Engineer: The target is a cupin type-2 domain-containing protein from Bacteroidota: MKIIAIDKVDKKKVEMEGAHGAWKQLPLGSSDGAPVYSFRVFTVEQGGNTPFHSHPYEHMNFIIEGQGVIVDETGDERSVKAGDFVLVNPGEKHQYKNISTDKVFRMICGVPKEFE

The starting minibinder is: NVVSDREVRRLERRLDRLARRLIREGYPVNYFISINPETRSVEIGFYMDEELKDEIPLARELYRTLRRLERRMRRLGYRVKFKEYPYKESLNAV

Here is the predicted structure of the unmutated complex.
């Protein structure tokens, strides 16, 4: 059994092309003996964003804090806020943007452990 | 515009089918495609050990499809970085 507070987990800056003010933490994953799933936490600073990208695995997001938009492959922006769940299917192009000027945007990101 | 280009979309659908099959069959593989429209740049990462890439016809086809995508995006005026990694480096992906 592992219990860890998110403020005890090391943050790593997202360095991918097109990312701005985005940070990744891996509180629970394969190094803990998790057999199937890993949980990541992303924090996006005010006015920041994740990369506009695609990958071959799904992820399920739960918005912990703040509000923003998710951008799809057509460029359409859909609002997301604390309490919302999002499924990104394999191969779907997507980007999260923090549209707030005064709040961080934070989300849980559940993935298959192979893609943590 | 690489986002709306018809050939780019066609190649992306092919990538999705090939990758899903490899993943379903238990092969360690990952990739990402990141696009920055403001700087007109793209980064493509491919994560697979060389031995598996060379041995598995489906993996070779996935790799070739990623290279076709790279070439198409360059023809559309984008600067593309294509990077190959051992599968263990997949932990650094977003």
């Amino acid at each position: 059994m592992k219990i860890i507070a998110i403020d005890k987990v090391d943050k790593k800056k997202v360095e991918m092309e097109g990312a701005h003010g985005a940070w990744k933490q891996l509180p629970l994953g394969s190094s803990d003996g998790a057999p199937v799933y890993s949980f990541r936490v992303f924090t996006v600073e005010q006015g920041g964003n994740t990369p506009f990208h695609s990958h071959p695995y799904e992820h399920m997001n739960f918005i912990i804090e703040g509000q923003g938009v998710i951008v799809d492959e057509t460029g359409d922006e859909r609002s997301v806020k604390a309490g919302d769940f999002v499924l990104v299917n394999p191969g779907e192009k997507h980007q999260y943007k923090n549209i707030s000027t005064d709040k961080v945007f934070r989300m849980i990101c559940g993935v298959p452990k192979e893609f943590e | 515009n690489v986002v709306s280009d018809r050939e780019v979309r066609r190649l992306e659908r092919r990538l999705d089918r090939l990758a899903r099959r490899l993943i379903r069959e238990g092969y360690p593989v990952n990739y990402f495609i990141s696009i920055n429209p403001e700087t007109r740049s793209v980064e493509i990462g491919f994560y697979m050990d060389e031995e598996l890439k060379d041995e598995i016809p489906l993996a070779r086809e996935l790799y070739r499809t990623l290279r076709r995508l790279e070439r198409r995006m360059r023809r559309l005026g984008y600067r593309v970085k294509f990077k190959e990694y051992p599968y263990k480096e997949s932990l650094n992906a977003v």

Analyst: All the structures and binding effects here are computed, not measured, and they could be mistaken.

Engineer: Round 1 changes the binder with N30→Y and I35→A. Is that predicted to strengthen or weaken binding?

Analyst: To weaken it greatly, so the starting design remains the running best. In the binder's first strand, N30 rests against target P56 and F115, while I35 touches target K93 and forms a backbone hydrogen bond with target F52. The variant has no reliable placement on the target. Tyrosine may crowd its site, or alanine may leave a gap.

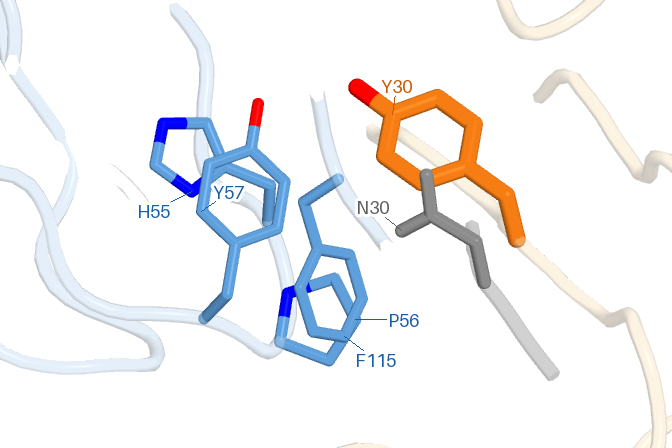
N30→Y near target H55, P56, Y57 and F115, with the old side chain gray, the new one orange and target residues blue. In every panel, a dashed line is a polar contact in that particular model; the discussion ignores those that don't recur across predictions.

Engineer: Do Y31→M and I33→A, in that same strand, make this a weaker binder?

Analyst: Yes, it is predicted to be weaker, and both are dropped. Methionine keeps the tyrosine's contact with target P56, but A33 only grazes the target and lacks I33's backbone hydrogen bond to target S54. Isoleucine may help hold the strand in position for that bond.

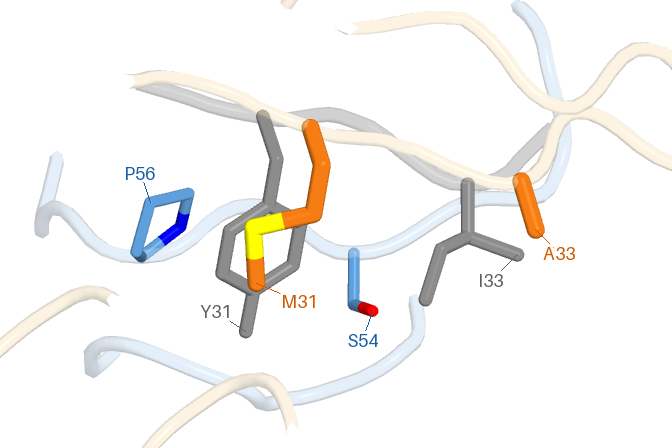
Y31→M and I33→A beside target S54 and P56.

Engineer: If we swap in V3→N and Y87→H, does the binder hold on any differently?

Analyst: Not really. Predicted binding is about the same, and neither is kept. Loop residue 3 meets target F52 as either valine or asparagine. In the fourth helix, H87 loses the tyrosine's hydrogen bond to the backbone of target E114, which suggests that bond is dispensable.

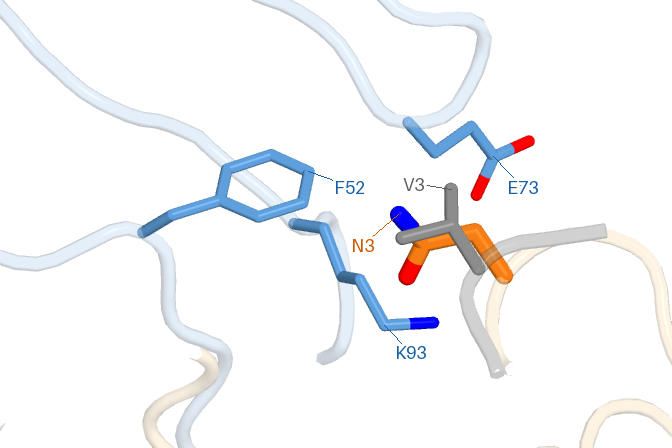
V3→N near target F52, E73 and K93.

Engineer: Are R20→M and N36→V expected to strengthen or weaken binding?

Analyst: To strengthen it, in the prediction, making this the running best. In the first helix, M20 loses arginine's steady contact with target P90. In the first strand, V36 still lies against target E17 but gives up asparagine's hydrogen bond to it and the contact with target G18. Binder K81 gains a salt bridge to E17, while binder E43 loses its bond to E17's backbone and sits near its like charge. The new bridge may help, but these mixed shifts don't clearly explain the gain.

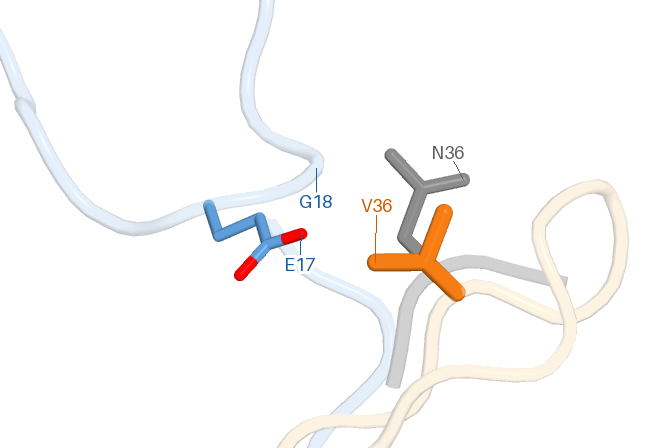
N36→V beside target E17 and G18.

Engineer: With those carried forward, do V3→R and K81→N weaken the binder?

Analyst: Yes, predicted binding is far weaker, and both are discarded. Binder V3 only brushes target F52 and E73, whereas K81, in the third strand, supplies the salt bridge to target E17. The variant has no trustworthy bound arrangement. Neutral asparagine cannot replace that charge pairing, though the bulky arginine could also be responsible.

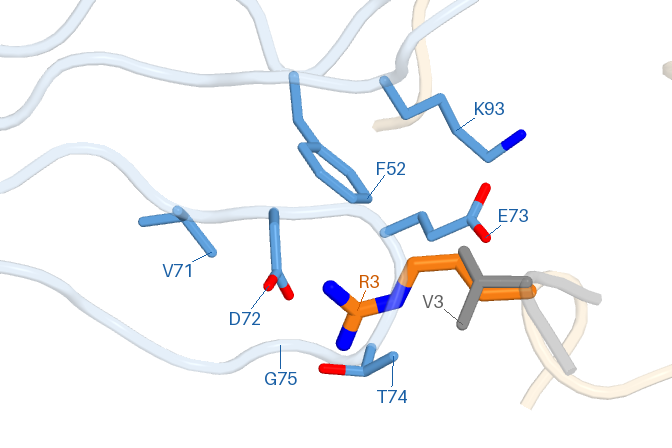
V3→R near target F52, E73 and K93.

Engineer: With V29→T and I33→V instead, is the hold any different?

Analyst: Yes, the modelled hold is much poorer, so the running best stands. Loop residue V29 just reaches target F115, and I33 makes the backbone bond to target S54. No dependable pose emerges after the changes. Both are modest, a hydroxyl replacing a methyl and a side chain one carbon shorter, so this region may need a close fit.

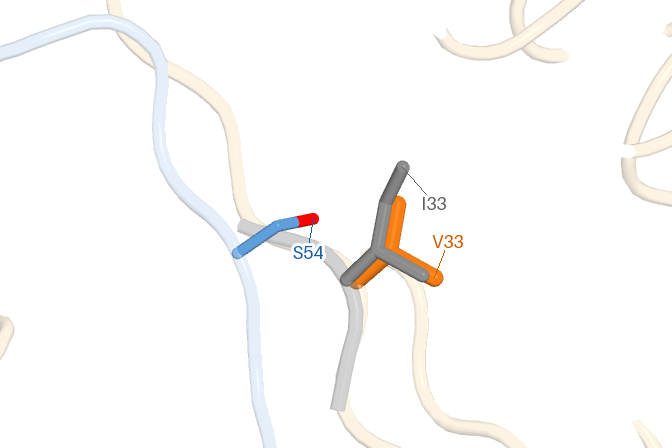
I33→V beside target S54.

Engineer: Are V3→E and I33→L predicted to strengthen or weaken binding?

Analyst: To weaken it sharply, and neither stays. The binder again lacks a credible placement, so I can't say what becomes of I33's bond to target S54. Leucine has isoleucine's size but branches differently and favors strands less. Glutamate also brings a negative charge to a position near target E73. Either could matter.

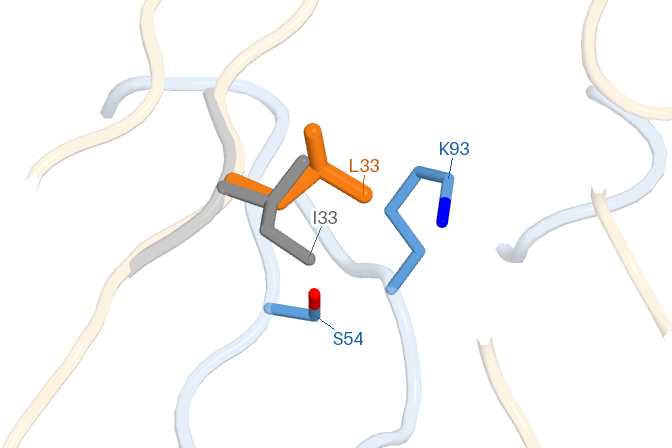
I33→L near target S54 and K93.

Engineer: Do Y31→V and E43→R make it a weaker binder?

Analyst: Yes, weaker by prediction, so they are set aside. Binder Y31 leans on target P56, but the smaller valine only skims it, although binder A19 and N30 pick up contact there. In the second strand, R43 removes the like-charge pairing with target E17 yet hardly reaches that residue. Losing the ring against proline is a plausible cost.

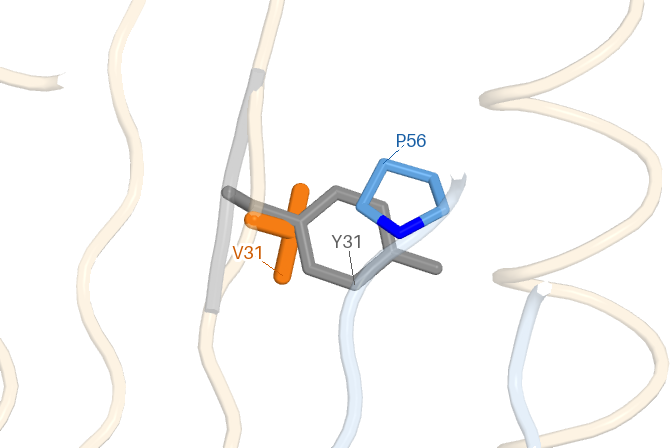
Y31→V beside target P56.

Engineer: If we put in D16→T and Y31→W, does it hold on differently?

Analyst: Yes, it is predicted to hold on better, and becomes the running best. In the first helix, binder D16 scarcely meets target P90 and G91, whereas T16 settles against both, and binder M20 now reaches P90. W31 covers target S54 and H55 as well as P56. Broader packing probably outweighs the lost contacts, which include binder K81's salt bridge and binder A93's backbone bond to target K24.

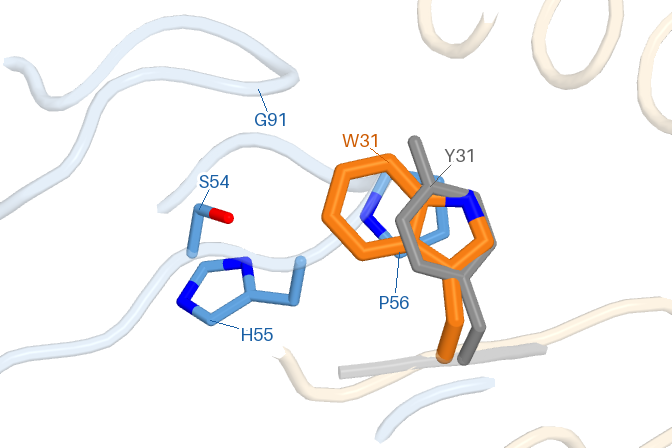
Y31→W near target S54, H55, P56 and G91.

Engineer: Building on that, are W31→F and E43→Q predicted to strengthen or weaken binding?

Analyst: To strengthen it, so this is now the running best. F31 retreats to target P56 alone. Neutral Q43 replaces a glutamate that sat against the equally negative target E17, and it hydrogen-bonds to E17's backbone. Binder S41 also bonds to E17, and binder A93 regains its bond to target K24. Relieving the repulsion is a likely contributor, though the two changes aren't separated.

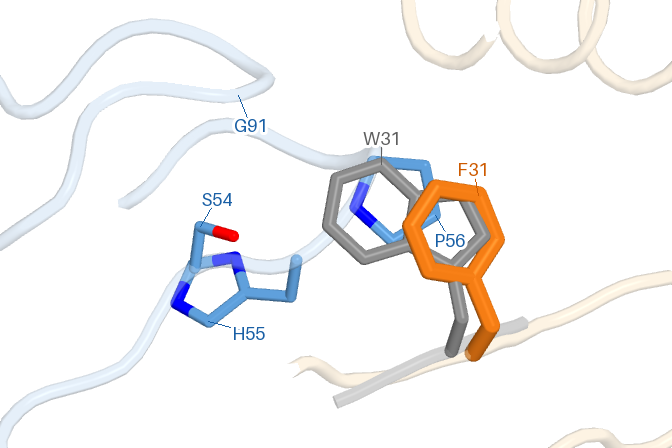
W31→F near target S54, H55, P56 and G91.

Engineer: Starting from there, do F31→W and A93→L weaken the binder?

Analyst: Yes, by a large predicted margin, and both are rejected. W31 spreads over target S54, H55 and P56 again, while binder A19 loses touch with P56. In the binder's tail, L93 keeps the backbone bond to target K24, adds one to target R40 and touches target M16. The contacts look richer and don't account for the drop.

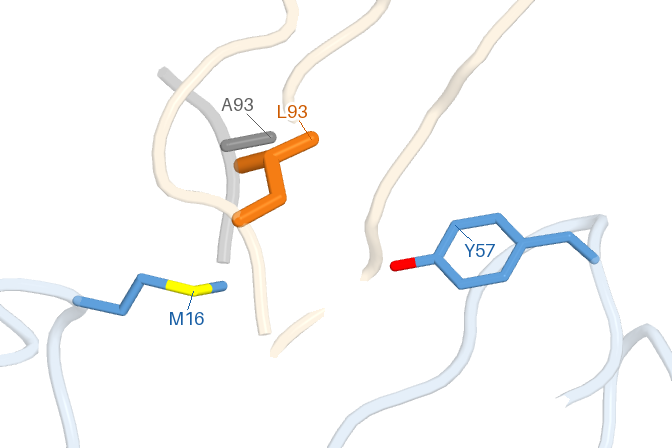
A93→L near target M16 and Y57.

Engineer: Does the hold change with F32→V and I35→V?

Analyst: Yes, the computed hold loosens, so the running best is unchanged. In the first strand, F32 lies against target M16, whereas V32 meets target H53 instead. V35 keeps the backbone bond to target F52 and the contact with target K93. Binder S41 loses its bond to target E17. The aromatic ring may be needed to support that M16–E17 loop.

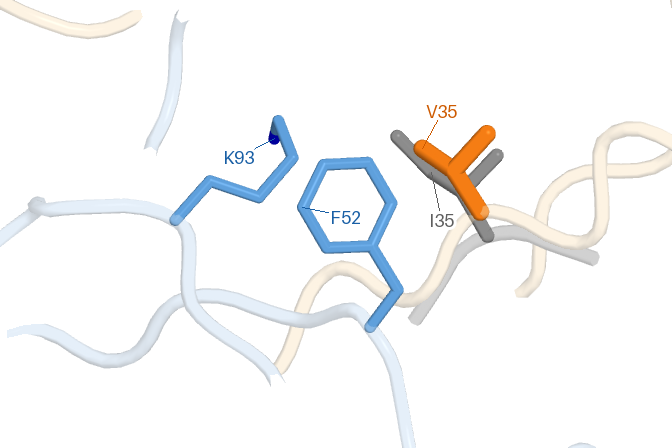
I35→V beside target F52 and K93.

Engineer: Are E12→K and Q43→I predicted to strengthen or weaken binding?

Analyst: To weaken it substantially, and neither is carried forward. Binder E12, in the first helix, forms a salt bridge with target K93, and lysine turns that into a meeting of positive charges. I43 touches target E17, but its side chain cannot make glutamine's hydrogen bond, and binder S41's bond to E17 goes too. Both sites lose favorable polar chemistry, so both may contribute.

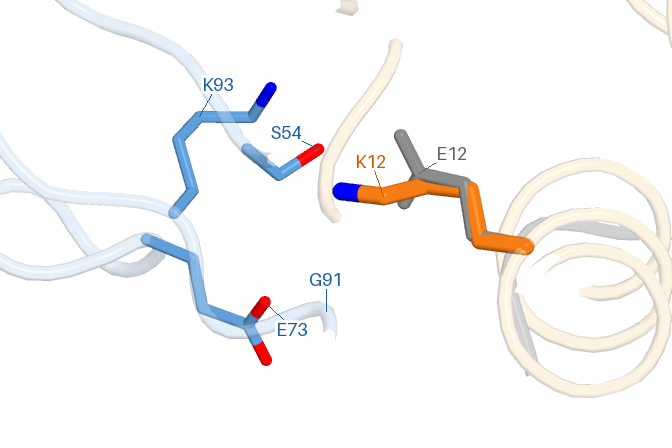
E12→K near target S54, E73, G91 and K93.

Engineer: Does pairing F31→W with I35→V make a weaker binder?

Analyst: No, predicted binding is about unchanged, and the running best stays. W31 extends from target P56 to S54 and H55, and V35 preserves isoleucine's contacts with target F52 and K93. The backbone bond to target K24 passes from binder A93 to N92. Both changes seem tolerable, at least together.

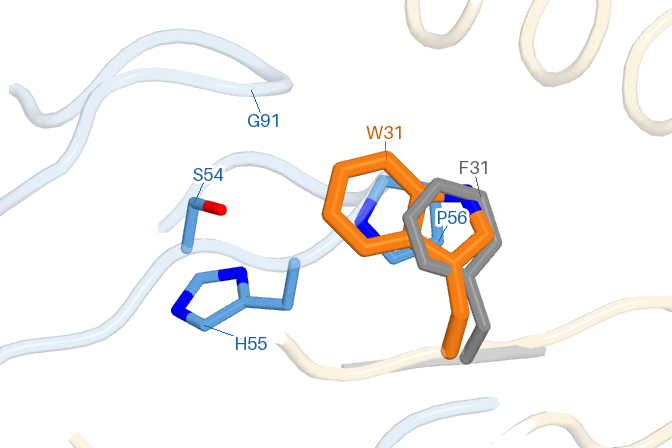
F31→W near target S54, H55, P56 and G91.

Engineer: If F31→W comes with N92→A, is the hold any different?

Analyst: Yes, it is predicted to lose much of its hold, so the pair is dropped. W31 makes its usual wider contact. In the fourth helix, N92 has no lasting contact with the target, while A92 touches target E116. However, binder V94 leaves target H53, and binder S41 loses its bond to target E17. Asparagine may help position the tail indirectly.

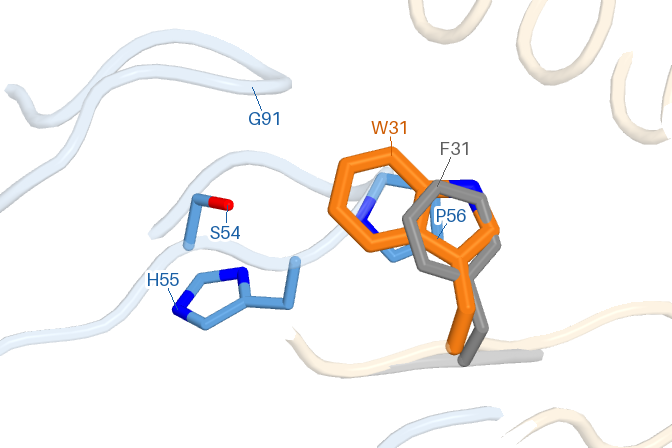
F31→W beside target S54, H55, P56 and G91.

Engineer: Are N92→A and A93→L together predicted to strengthen or weaken binding?

Analyst: To weaken it, and they aren't kept. Binder residue 92 makes no stable contact either way. L93 loses alanine's backbone bond to target K24 and only grazes target R40. The terminal V94 loses both its contact with target H53 and its backbone bond to target Y57. That again suggests the residues before V94 help seat it.

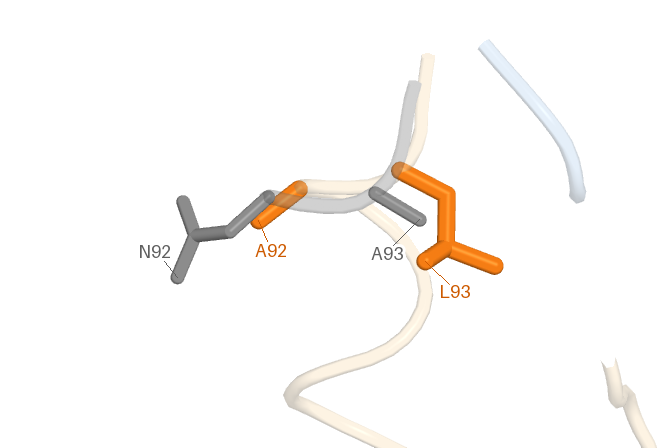
N92→A and A93→L, with no target residue close enough to be drawn.

Engineer: Do I35→V and A93→L make this a weaker binder?

Analyst: Yes, weaker in the model, so the running best holds. V35 retains its contacts with target F52 and K93, L93 retains the bond to target K24, and binder P37 gains contact with F52. The contacts don't explain the loss. Leucine is the likelier suspect, since V35 was tolerated alongside W31.

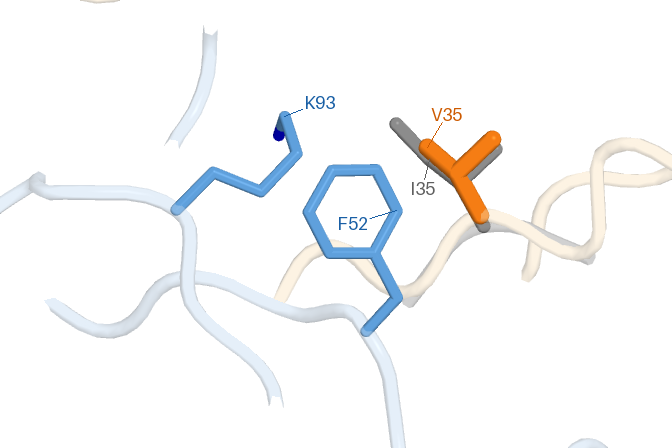
I35→V near target F52 and K93.

Engineer: If we swap in A19→V and F31→W, does it hold on differently?

Analyst: Yes, the predicted hold is far weaker, and both are discarded. In the first helix, A19 touches target P56, and V19 reaches target F115 as well. W31 again adds target S54 and H55. But binder M20 leaves target P90, and binder I23 leaves P56. The extra bulk may push the helix out of position.

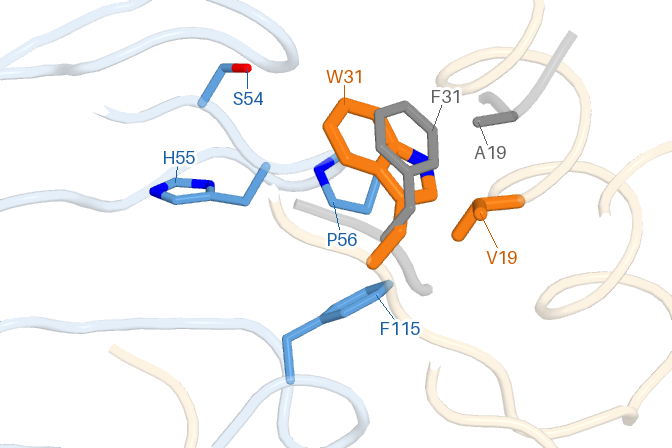
A19→V and F31→W near target S54, H55, P56 and F115.

Engineer: Is A19→V with A93→L predicted to strengthen or weaken binding?

Analyst: To weaken it greatly, so neither is adopted. L93 keeps the bond to target K24 and adds contact with target M16. V19 again spans target P56 and F115, while binder T16 and M20 both leave target P90 and binder I23 leaves P56. A similar shift with a different partner change points to valine displacing the helix.

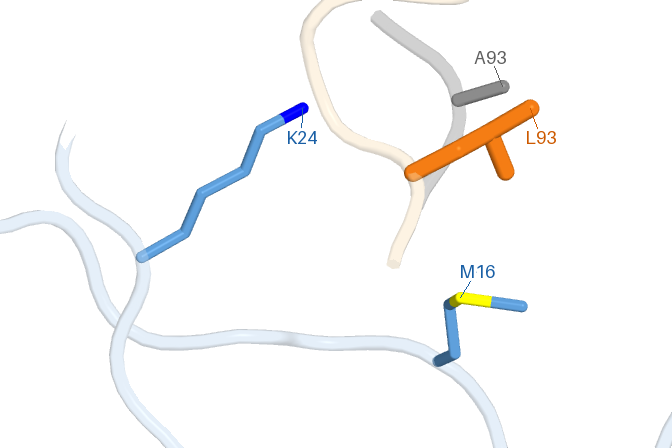
A93→L near target M16 and K24.

Engineer: Which design is best overall?

Analyst: The one from round 10, predicted to bind far better than the start. It carries D16→T, R20→M, Y31→F, N36→V and E43→Q, and its modelled interface is confident. Its sequence is: NVVSDREVRRLERRLTRLAMRLIREGYPVNFFISIVPETRSVQIGFYMDEELKDEIPLARELYRTLRRLERRMRRLGYRVKFKEYPYKESLNAV

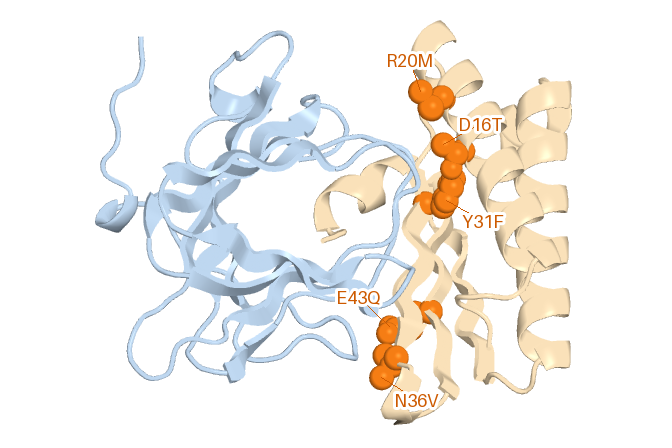
The whole final complex, with the target pale blue, the binder pale orange and side chains that differ from the start as orange spheres.

Engineer: What does this target want from a binder?

Analyst: The predictions favor a strand that pairs its backbone with target F52 and S54, using isoleucine at binder 33 and isoleucine, or possibly valine, at 35. They favor an aromatic ring at binder 31 against target P56, and F32 against target M16. Along the first helix, they favor a negative E12 facing target K93, T16 and M20 against target P90, a small A19 against P56, and I23 against P56 and F115.

Around target E17, the preferred binder arrangement is V36 for packing, neutral hydrogen-bond donors at S41 and Q43, and a positive K81. In the tail, N92 and a small A93 go with a V94 nestled among target V14, M16, F42 and H53.

The predictions argue against like charges facing target E17 or K93, extra bulk at binder 19 or 93, and replacing binder I33 or N92. Because the changes came in pairs, these individual preferences are inferences, and added contacts alone are no guarantee of stronger predicted binding.